# Variants of a minibinder against MsrB

The target is peptide methionine sulfoxide reductase MsrB.

Target sequence: MGRKVVKSEEEWRKELDPEQYRVLRKKGTEAPFTGRYHGSRDPGTYVCAGCGRELFLSEDKFDSGCGWPSFSRPAGEVEEQEDLSHGMARTEVLCPDCGGHLGHVFDDGPRPTGLRYCINSASLRFKPRK

Starting binder sequence: QRKRRVKFSDEKFEKEFYEAAEEVEKKRGKLSKDELKELMKRRLEKKGFNDHEIYNLIYAVLN

Predicted starting complex, target first:
Amino acid sequence: MGRKVVKSEEEWRKELDPEQYRVLRKKGTEAPFTGRYHGSRDPGTYVCAGCGRELFLSEDKFDSGCGWPSFSRPAGEVEEQEDLSHGMARTEVLCPDCGGHLGHVFDDGPRPTGLRYCINSASLRFKPRK
Amino acid sequence: QRKRRVKFSDEKFEKEFYEAAEEVEKKRGKLSKDELKELMKRRLEKKGFNDHEIYNLIYAVLN
Repeated sequence: MGRKVVKSEEEWRKELDPEQYRVLRKKGTEAPFTGRYHGSRDPGTYVCAGCGRELFLSEDKFDSGCGWPSFSRPAGEVEEQEDLSHGMARTEVLCPDCGGHLGHVFDDGPRPTGLRYCINSASLRFKPRK
Repeated sequence: QRKRRVKFSDEKFEKEFYEAAEEVEKKRGKLSKDELKELMKRRLEKKGFNDHEIYNLIYAVLN
């Protein structure tokens, strides 16, 4: 099926700042240790910066030390696809509603899931819980 | 079995990773965790890995 959220690239450029656009729409990766949320522990929900879909909960965030926000599981469903770019075979993670690039998932994460969702802060916006 | 989750699409990158990981393993217990991370980083940079690859591979080796 198609995406729930469909916009032209011109519309995305107008709504997103340049780094968000580069990451979400052009599959860029933010520099390690520079993202707004890389070290955050505040309670709340991380939503897609492009479309607002809930993607990750703070309760599932852990400190991997790898330079990007890391989550042990998504809040619901995320889209995954094979990424053979560069020298590694990785699994890309996409927002299911808008197709925005979020990052990658690895099988070296903490128990019980064993998963590490390595996600760009630029792909996320944080909604604090009170 | 967890140590085999890293996958490569380029056999040269695969070889270079395992050589770097072997060196790091030989020095485990002799160097601090930060020193091991730096050793791994320097080895992989010389072999053309980018930052995303490097920091995620370091996590896979040391955690």

Nothing here was measured; all structures and outcomes are computed predictions.

## 1. p.Asp10Lys and p.Asp51Glu

Binder loop residue Asp10 shares a backbone hydrogen bond with target Gly87, and Asp51 in helix 3 rests against target Pro32. What happens when they become lysine and glutamate?

Computed binding goes down sharply, and the starting design remains the parent sequence. The variant has no reliable bound position, so contacts cannot show which swap is responsible.

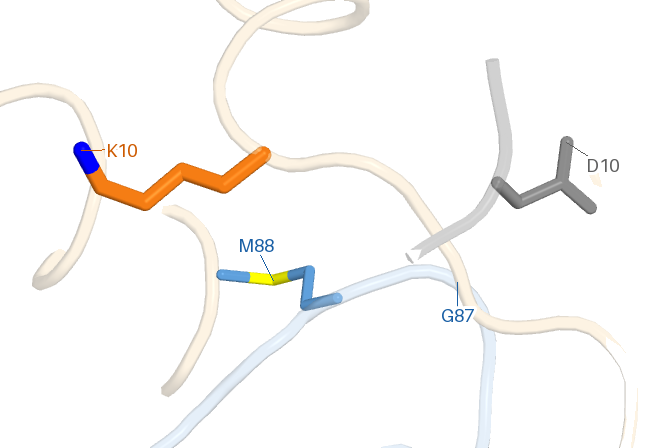
p.Asp10Lys overlaid on the parent's pose, with the old side chain gray, the new one orange, and target Gly87 and Met88 blue. Throughout, dashed lines are the polar contacts of just the one model drawn; the description keeps to bonds found in a majority of the models.

## 2. p.Arg5Glu and p.Tyr55Arg

Binder loop residue Arg5 grazes target Asp107, while Tyr55 in helix 3 lies against target Pro32, Phe33, Cys66 and Trp68. How do glutamate and arginine fare in their places?

The pair is computed to be highly unfavorable, leaving the binder's placement uncertain. A charged arginine probably suits that largely nonpolar patch poorly, though neither swap is tested alone.

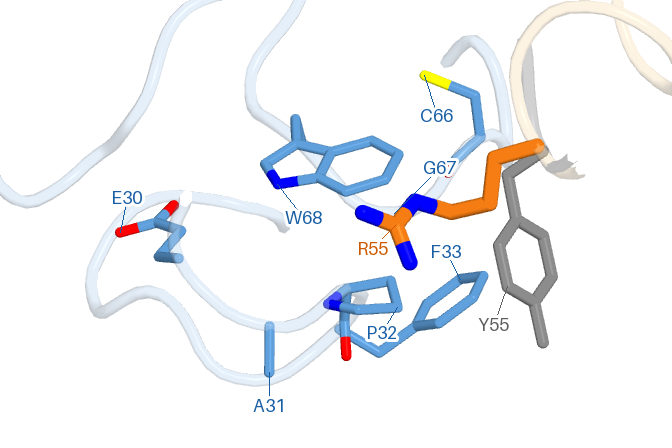
p.Tyr55Arg overlaid on the parent's pose, near target Pro32, Phe33, Cys66 and Trp68.

## 3. p.Tyr59Val

Tyr59, in the binder's helix 3, touches target Ser64, Asp108 and Arg116. What does valine do here?

This variant is expected to be a weaker binder. No dependable complex emerges, but valine is plausibly too short to cover the surface that the ring reaches.

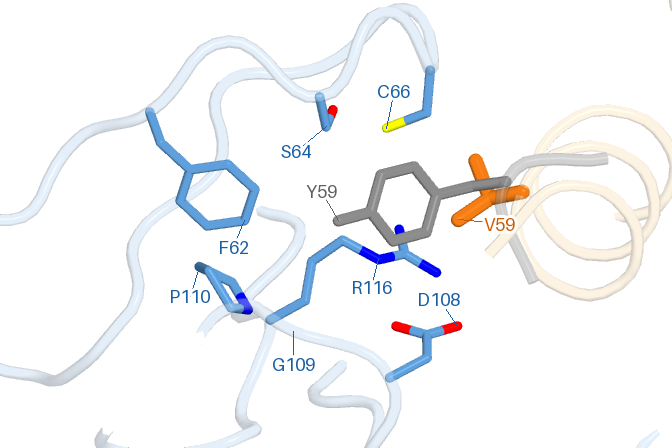
p.Tyr59Val overlaid on the parent's pose, near target Ser64, Asp108 and Arg116.

## 4. p.Arg5Gly and p.Glu53Asp

Binder Arg5 only brushes target Asp107, and Glu53 in helix 3 sits against target His86 and Met88. What follows from shortening both?

The modelled interface improves, and both swaps enter the parent sequence. The Gly5 backbone hydrogen-bonds to target Asp107. Asp53 keeps its contact with target Met88 and forms a salt bridge with target Arg90, suggesting that the shorter acid places its charge better. Either swap could supply the gain.

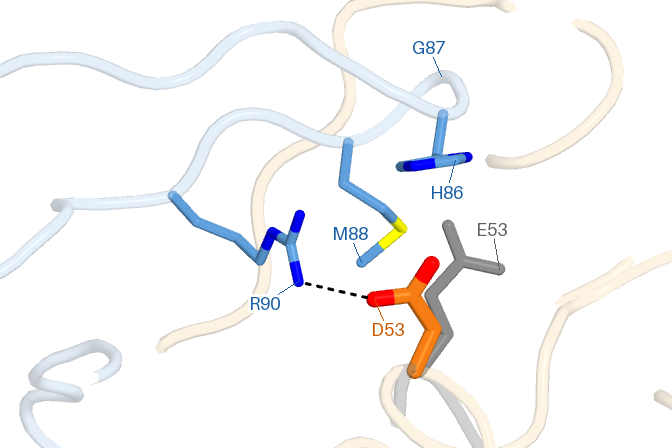
p.Glu53Asp beside target His86, Met88 and Arg90.

## 5. p.Ser9Lys and p.Asp53Asn

Binder loop residue Ser9 hydrogen-bonds to the backbone of target Leu84 and Met88, and Asp53 pairs with target Arg90. How does the complex respond to lysine and asparagine?

The swaps are expected to hurt badly, and the binder cannot be placed with confidence. Losing the serine hydroxyl and neutralizing the acid may both contribute.

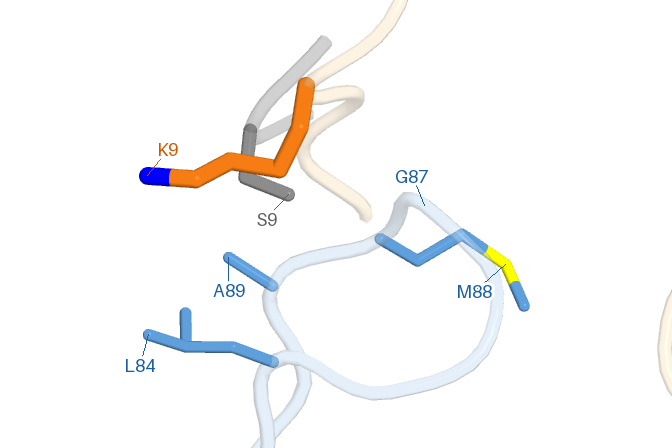
p.Ser9Lys with target Leu84, Gly87, Met88 and Ala89.

## 6. p.Asp10Val and p.Phe13Gln

Binder Asp10 bonds through its backbone to target Gly87, while Phe13 in helix 1 skims target His86 and Gly87. What is the effect of valine and glutamine?

The modelled interface deteriorates severely, with no trustworthy bound structure. Branched valine might distort the binder's loop, but its effect cannot be separated from the loss of the ring.

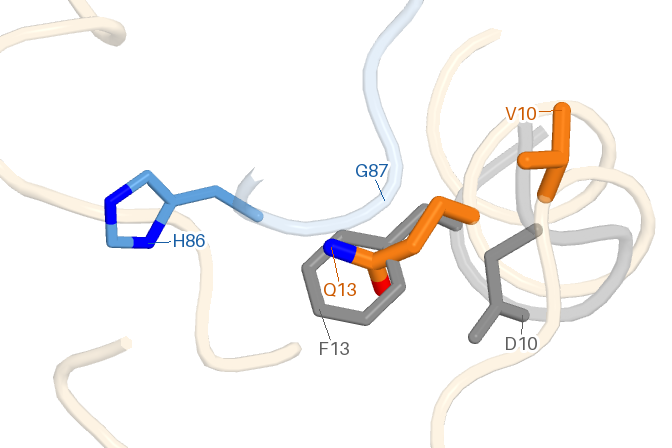
p.Phe13Gln and p.Asp10Val overlaid on the parent's pose, near target His86 and Gly87.

## 7. p.Asn50His and p.Asp53Ser

Binder loop residue Asn50 lightly contacts target His86, and Asp53 meets target Met88 and Arg90. Which way do histidine and serine move the prediction?

Computed binding goes far down, and the variant's position is unresolved. Serine cannot form the salt bridge, a likely cost, although the bulkier histidine may also matter.

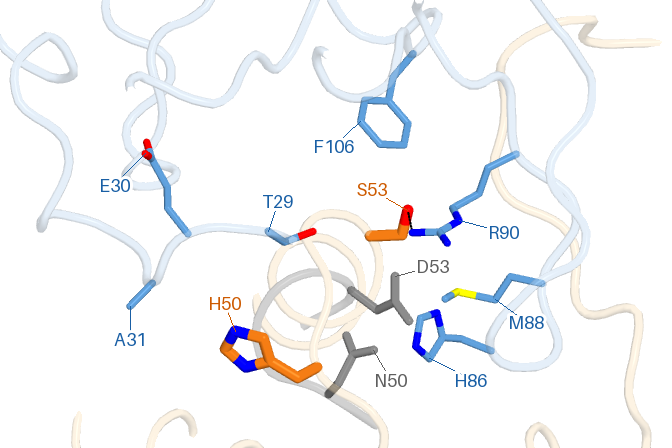
p.Asp53Ser and p.Asn50His near target His86, Met88 and Arg90.

## 8. p.Leu57Gly

Leu57, in the binder's helix 3, leans on target Met88. What comes of removing its side chain?

The swap is computed to be unfavorable. Gly57 makes no lasting target contact, though binder His52 gains packing against target Arg90. Glycine probably leaves the methionine less covered and may also loosen the helix.

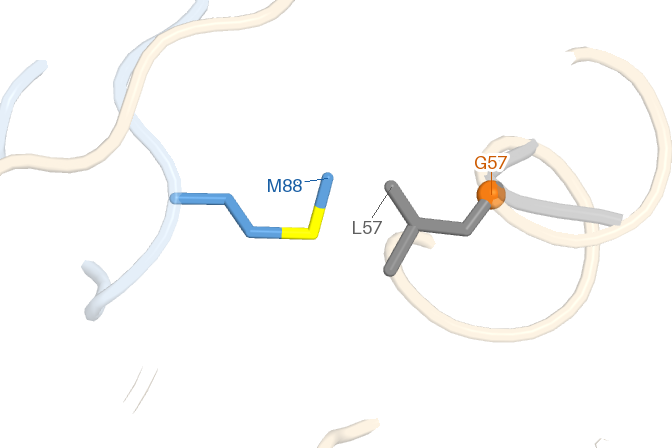
p.Leu57Gly next to target Met88.

## 9. p.Phe13Leu and p.Asp53Ala

Binder Phe13 hardly reaches target His86 and Gly87, whereas Asp53 engages target Met88 and Arg90. How do leucine and alanine compare?

A weaker binder is expected. Leu13 settles against target Gly87, but Ala53 has no salt bridge and only grazes target Met88. Binder Ser9 also lets go of target Leu84. New contacts elsewhere, including binder Tyr55 with target Cys66, apparently do not compensate. The missing charge is a plausible cause, though it is not isolated.

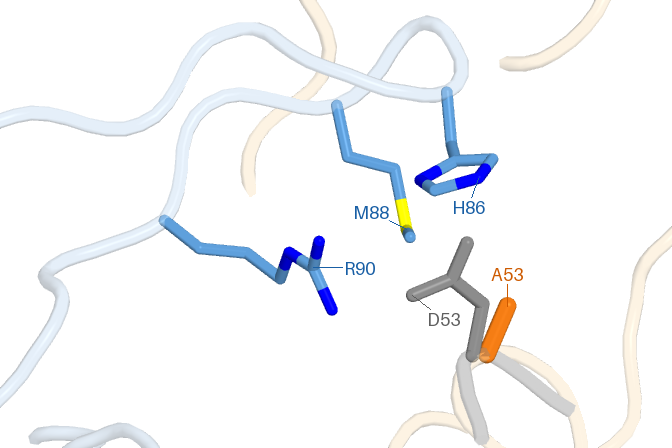
p.Asp53Ala with target His86, Met88 and Arg90.

## 10. p.Tyr55Leu and p.Asn56Val

In the binder's helix 3, Tyr55 covers target Pro32, Phe33 and Trp68, while Asn56 touches target Phe106 and hydrogen-bonds to target Arg116. What if both become aliphatic?

This is computed to be strongly unfavorable, and no clear binding mode is found. Valine's side chain cannot hydrogen-bond and leucine lacks a flat aromatic face, so nonpolar character alone may be insufficient here.

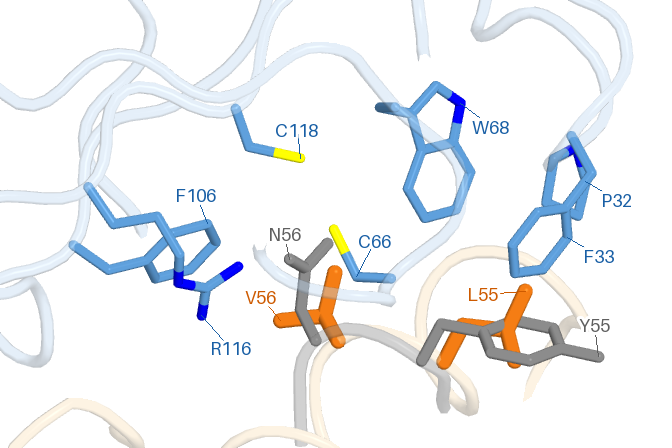
p.Tyr55Leu and p.Asn56Val among target Pro32, Phe33, Trp68, Phe106 and Arg116.

## 11. p.His52Tyr

His52, in the binder's helix 3, nestles among target Thr29, Trp68 and His104 and hydrogen-bonds to target Arg90. What does a larger ring do?

Computed binding goes up, and Tyr52 joins the parent sequence. It keeps the earlier packing, adds packing against target Arg90 and Cys118, and hydrogen-bonds to target His104 instead of Arg90. The likely reason is that tyrosine fills this pocket more completely.

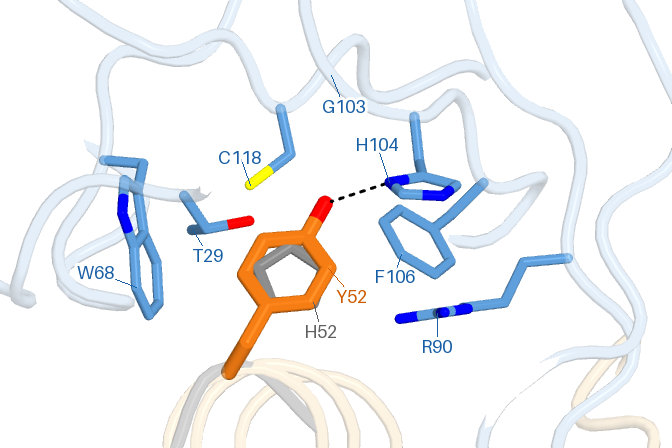
p.His52Tyr among target Thr29, Trp68, Arg90, His104 and Cys118.

## 12. p.Arg4Tyr and p.Tyr52Phe

Binder loop residue Arg4 just reaches target Asp107, and Tyr52 occupies the pocket, hydrogen-bonded to target His104. What happens with tyrosine at 4 and phenylalanine at 52?

The variant is expected to be a stronger binder and becomes the parent sequence. Tyr4 has no persistent target contact. Phe52 gives up the hydrogen bond but retains the packing and adds target Phe106, while binder Asp51 regains contact with target Pro32. The pocket may prefer a fully nonpolar ring, although a contribution from Tyr4 cannot be excluded.

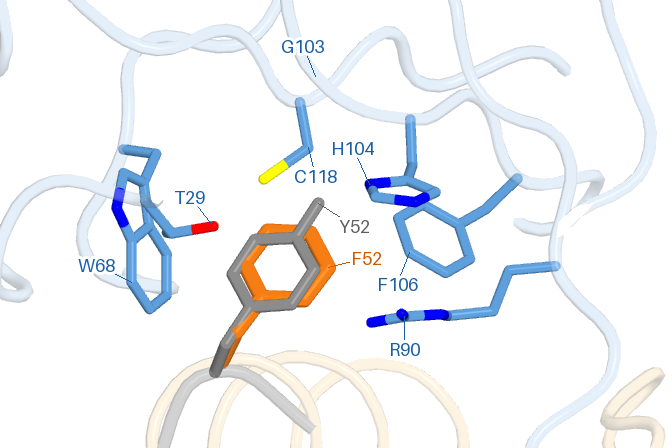
p.Tyr52Phe among target Trp68, Arg90, His104, Phe106 and Cys118.

## 13. p.Phe52Asp and p.Tyr55Ser

Binder Phe52 contacts target Thr29, Trp68, Arg90, His104, Phe106 and Cys118, and binder Tyr55 lies on target Pro32, Phe33 and Trp68. How do small polar residues perform instead?

The modelled interface deteriorates greatly. Asp52 hydrogen-bonds to target Thr29 and forms a salt bridge with target Arg90, and Ser55 bonds to the backbone of target Cys66. Both still touch target Trp68, but much of the ring packing is gone, and the polar bonds seem unable to replace it.

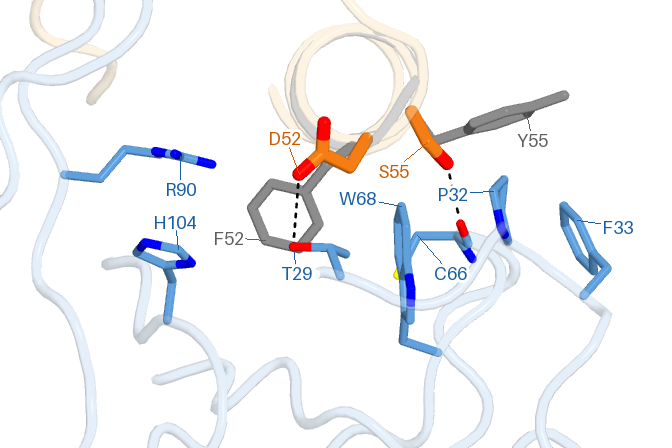
p.Phe52Asp and p.Tyr55Ser with target Thr29, Cys66, Trp68 and Arg90.

## 14. p.Ser9Ile and p.Asp51Ile

Binder Ser9 bonds to the target backbone at Leu84, Gly87 and Met88, and binder Asp51 touches target Pro32. What does isoleucine at both positions bring?

The pair is expected to hurt. Ile9 lies along the target loop and keeps the backbone bond to target Gly87, but loses the other bonds, a probable cost. Ile51 still meets target Pro32. Elsewhere, binder Asn50 gains a hydrogen bond to target His86, and binder Phe13 slips off target Gly87.

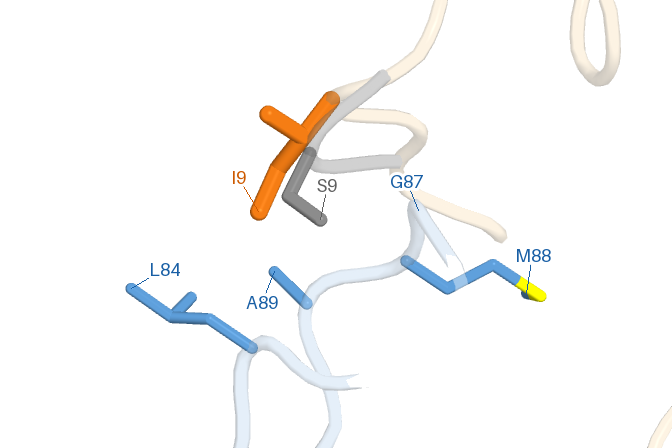
p.Ser9Ile beside target Leu84, Gly87, Met88 and Ala89.

## 15. p.Phe8Gln

Binder loop residue Phe8 presses against target Met88. How does glutamine fare there?

Computed binding goes down steeply, and no convincing complex is predicted. Methionine packs well against aromatic rings, and a flexible polar amide is probably a poor substitute.

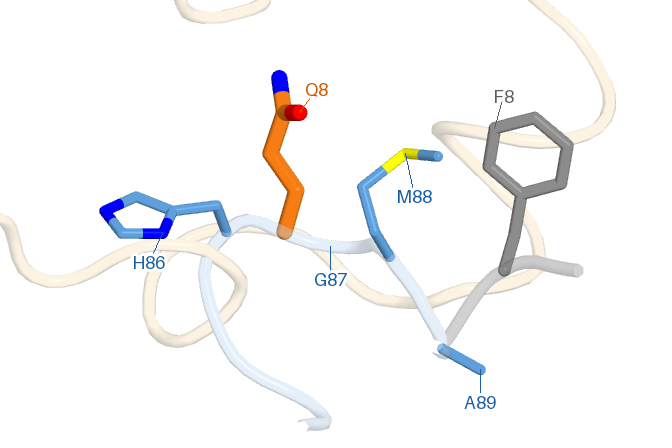
p.Phe8Gln overlaid on the parent's pose, near target His86, Gly87, Met88 and Ala89.

## 16. p.Lys7Met and p.Phe8Leu

In the binder's loop, Lys7 touches target Ala89 and shares a backbone hydrogen bond with it, while Phe8 meets target Met88. What results from methionine and leucine?

Together they are computed to be very unfavorable. Both new residues preserve those contacts, yet binder Ser9 loses its hydrogen bonds to target Leu84 and Met88, along with its packing against the former. One or both swaps may shift the loop enough to misalign the serine.

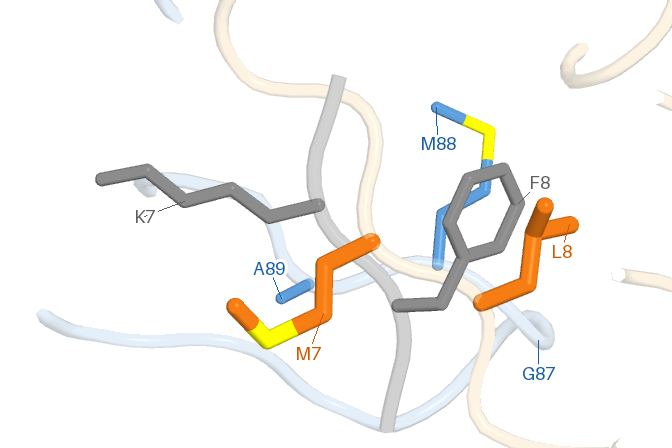
p.Lys7Met and p.Phe8Leu with target Gly87, Met88 and Ala89.

## 17. p.Tyr55Gln and p.Asn56Tyr

Binder Tyr55 rests on target Pro32, Phe33 and Trp68, and binder Asn56 meets target Phe106 and Arg116. What if ring and amide trade places?

A much weaker binder is expected, with no well-defined placement. The positions appear not to be interchangeable: glutamine may cover the nonpolar patch poorly, and tyrosine may crowd the asparagine's site.

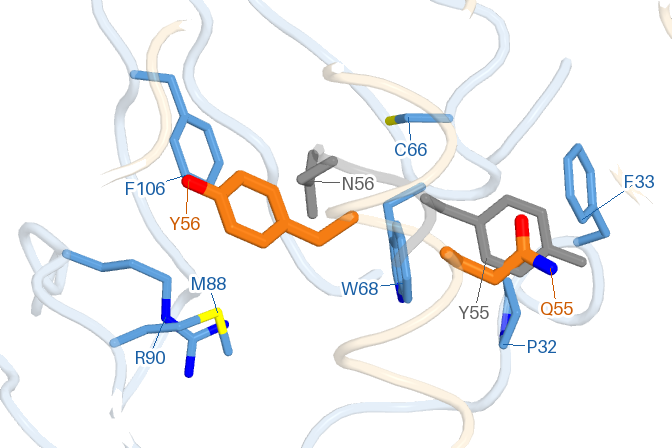
p.Asn56Tyr and p.Tyr55Gln near target Pro32, Phe33, Trp68 and Phe106.

## 18. p.Ser9Tyr

The hydroxyl of binder Ser9 bonds to the backbone of target Leu84 and Met88. What happens when tyrosine carries the hydroxyl instead?

Computed binding goes down. Tyr9 contacts target Leu84 and Ala89 and keeps the backbone bond to target Gly87, but the side-chain bonds disappear. Binder Phe13 also moves from target Gly87 to His86. The hydroxyl probably has to sit close to the binder's backbone to reach its partners.

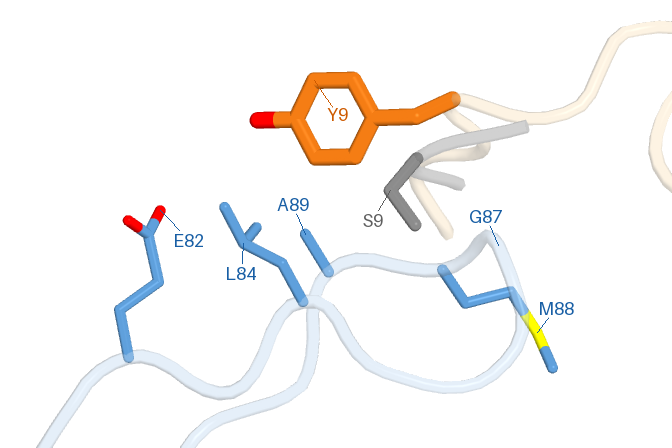
p.Ser9Tyr beside target Leu84, Gly87, Met88 and Ala89.

## 19. p.Phe8Tyr

Binder Phe8 sits against target Met88. What does adding a hydroxyl to its ring do?

The swap is expected to hurt, so the parent sequence stands. Tyr8 still touches target Met88, but binder Asp53 no longer packs against it. The hydroxyl may disturb the close arrangement around that methionine.

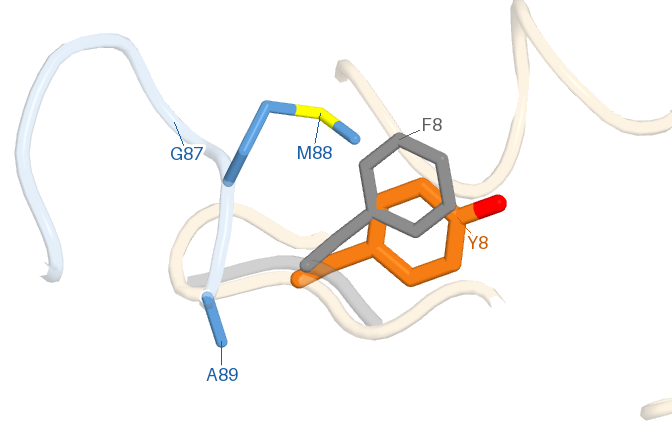
p.Phe8Tyr with target Gly87, Met88 and Ala89.

## The resulting design

Variant 12 is the best overall and is expected to be a far stronger binder than the starting design, with a confidently predicted interface. It carries p.Arg4Tyr, p.Arg5Gly, p.His52Phe and p.Glu53Asp.

Final binder sequence: QRKYGVKFSDEKFEKEFYEAAEEVEKKRGKLSKDELKELMKRRLEKKGFNDFDIYNLIYAVLN

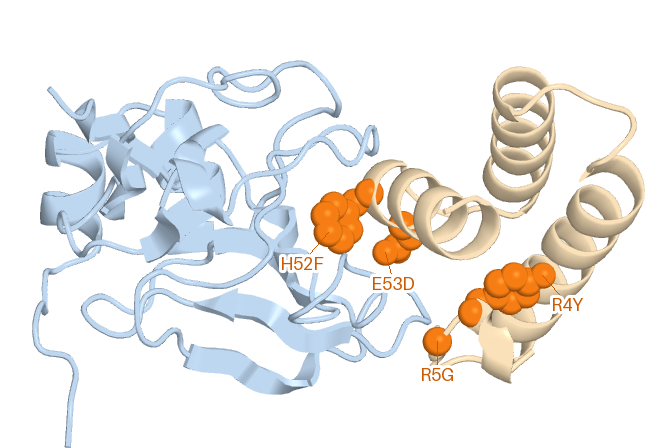
The whole final complex, with the target pale blue, the binder pale orange, and side chains that differ from the start as orange spheres.

## What MsrB wants from a binder

In the binder's helix 3, the predictions favor a large aromatic ring at 52, with phenylalanine in the best design, filling the pocket lined by target Trp68, His104, Phe106 and Cys118. They also favor leucine at 57 against target Met88 and tyrosine at 59 across target Ser64, Asp108 and Arg116. Paired swaps give less direct support to aspartate at 53 for target Arg90, tyrosine at 55 for target Pro32, Phe33 and Trp68, and asparagine at 56 for target Arg116.

Binder residues 7 to 10 form the other anchor, pairing backbone to backbone with target Gly87 and Ala89. Here the predictions favor phenylalanine at 8, even over tyrosine, and a small hydrogen-bonding serine at 9.

The predictions argue against bulk at 9, loss of the charge at 53, trimming 57 or 59, and trading aromatic packing at 52 and 55 for polar bonds.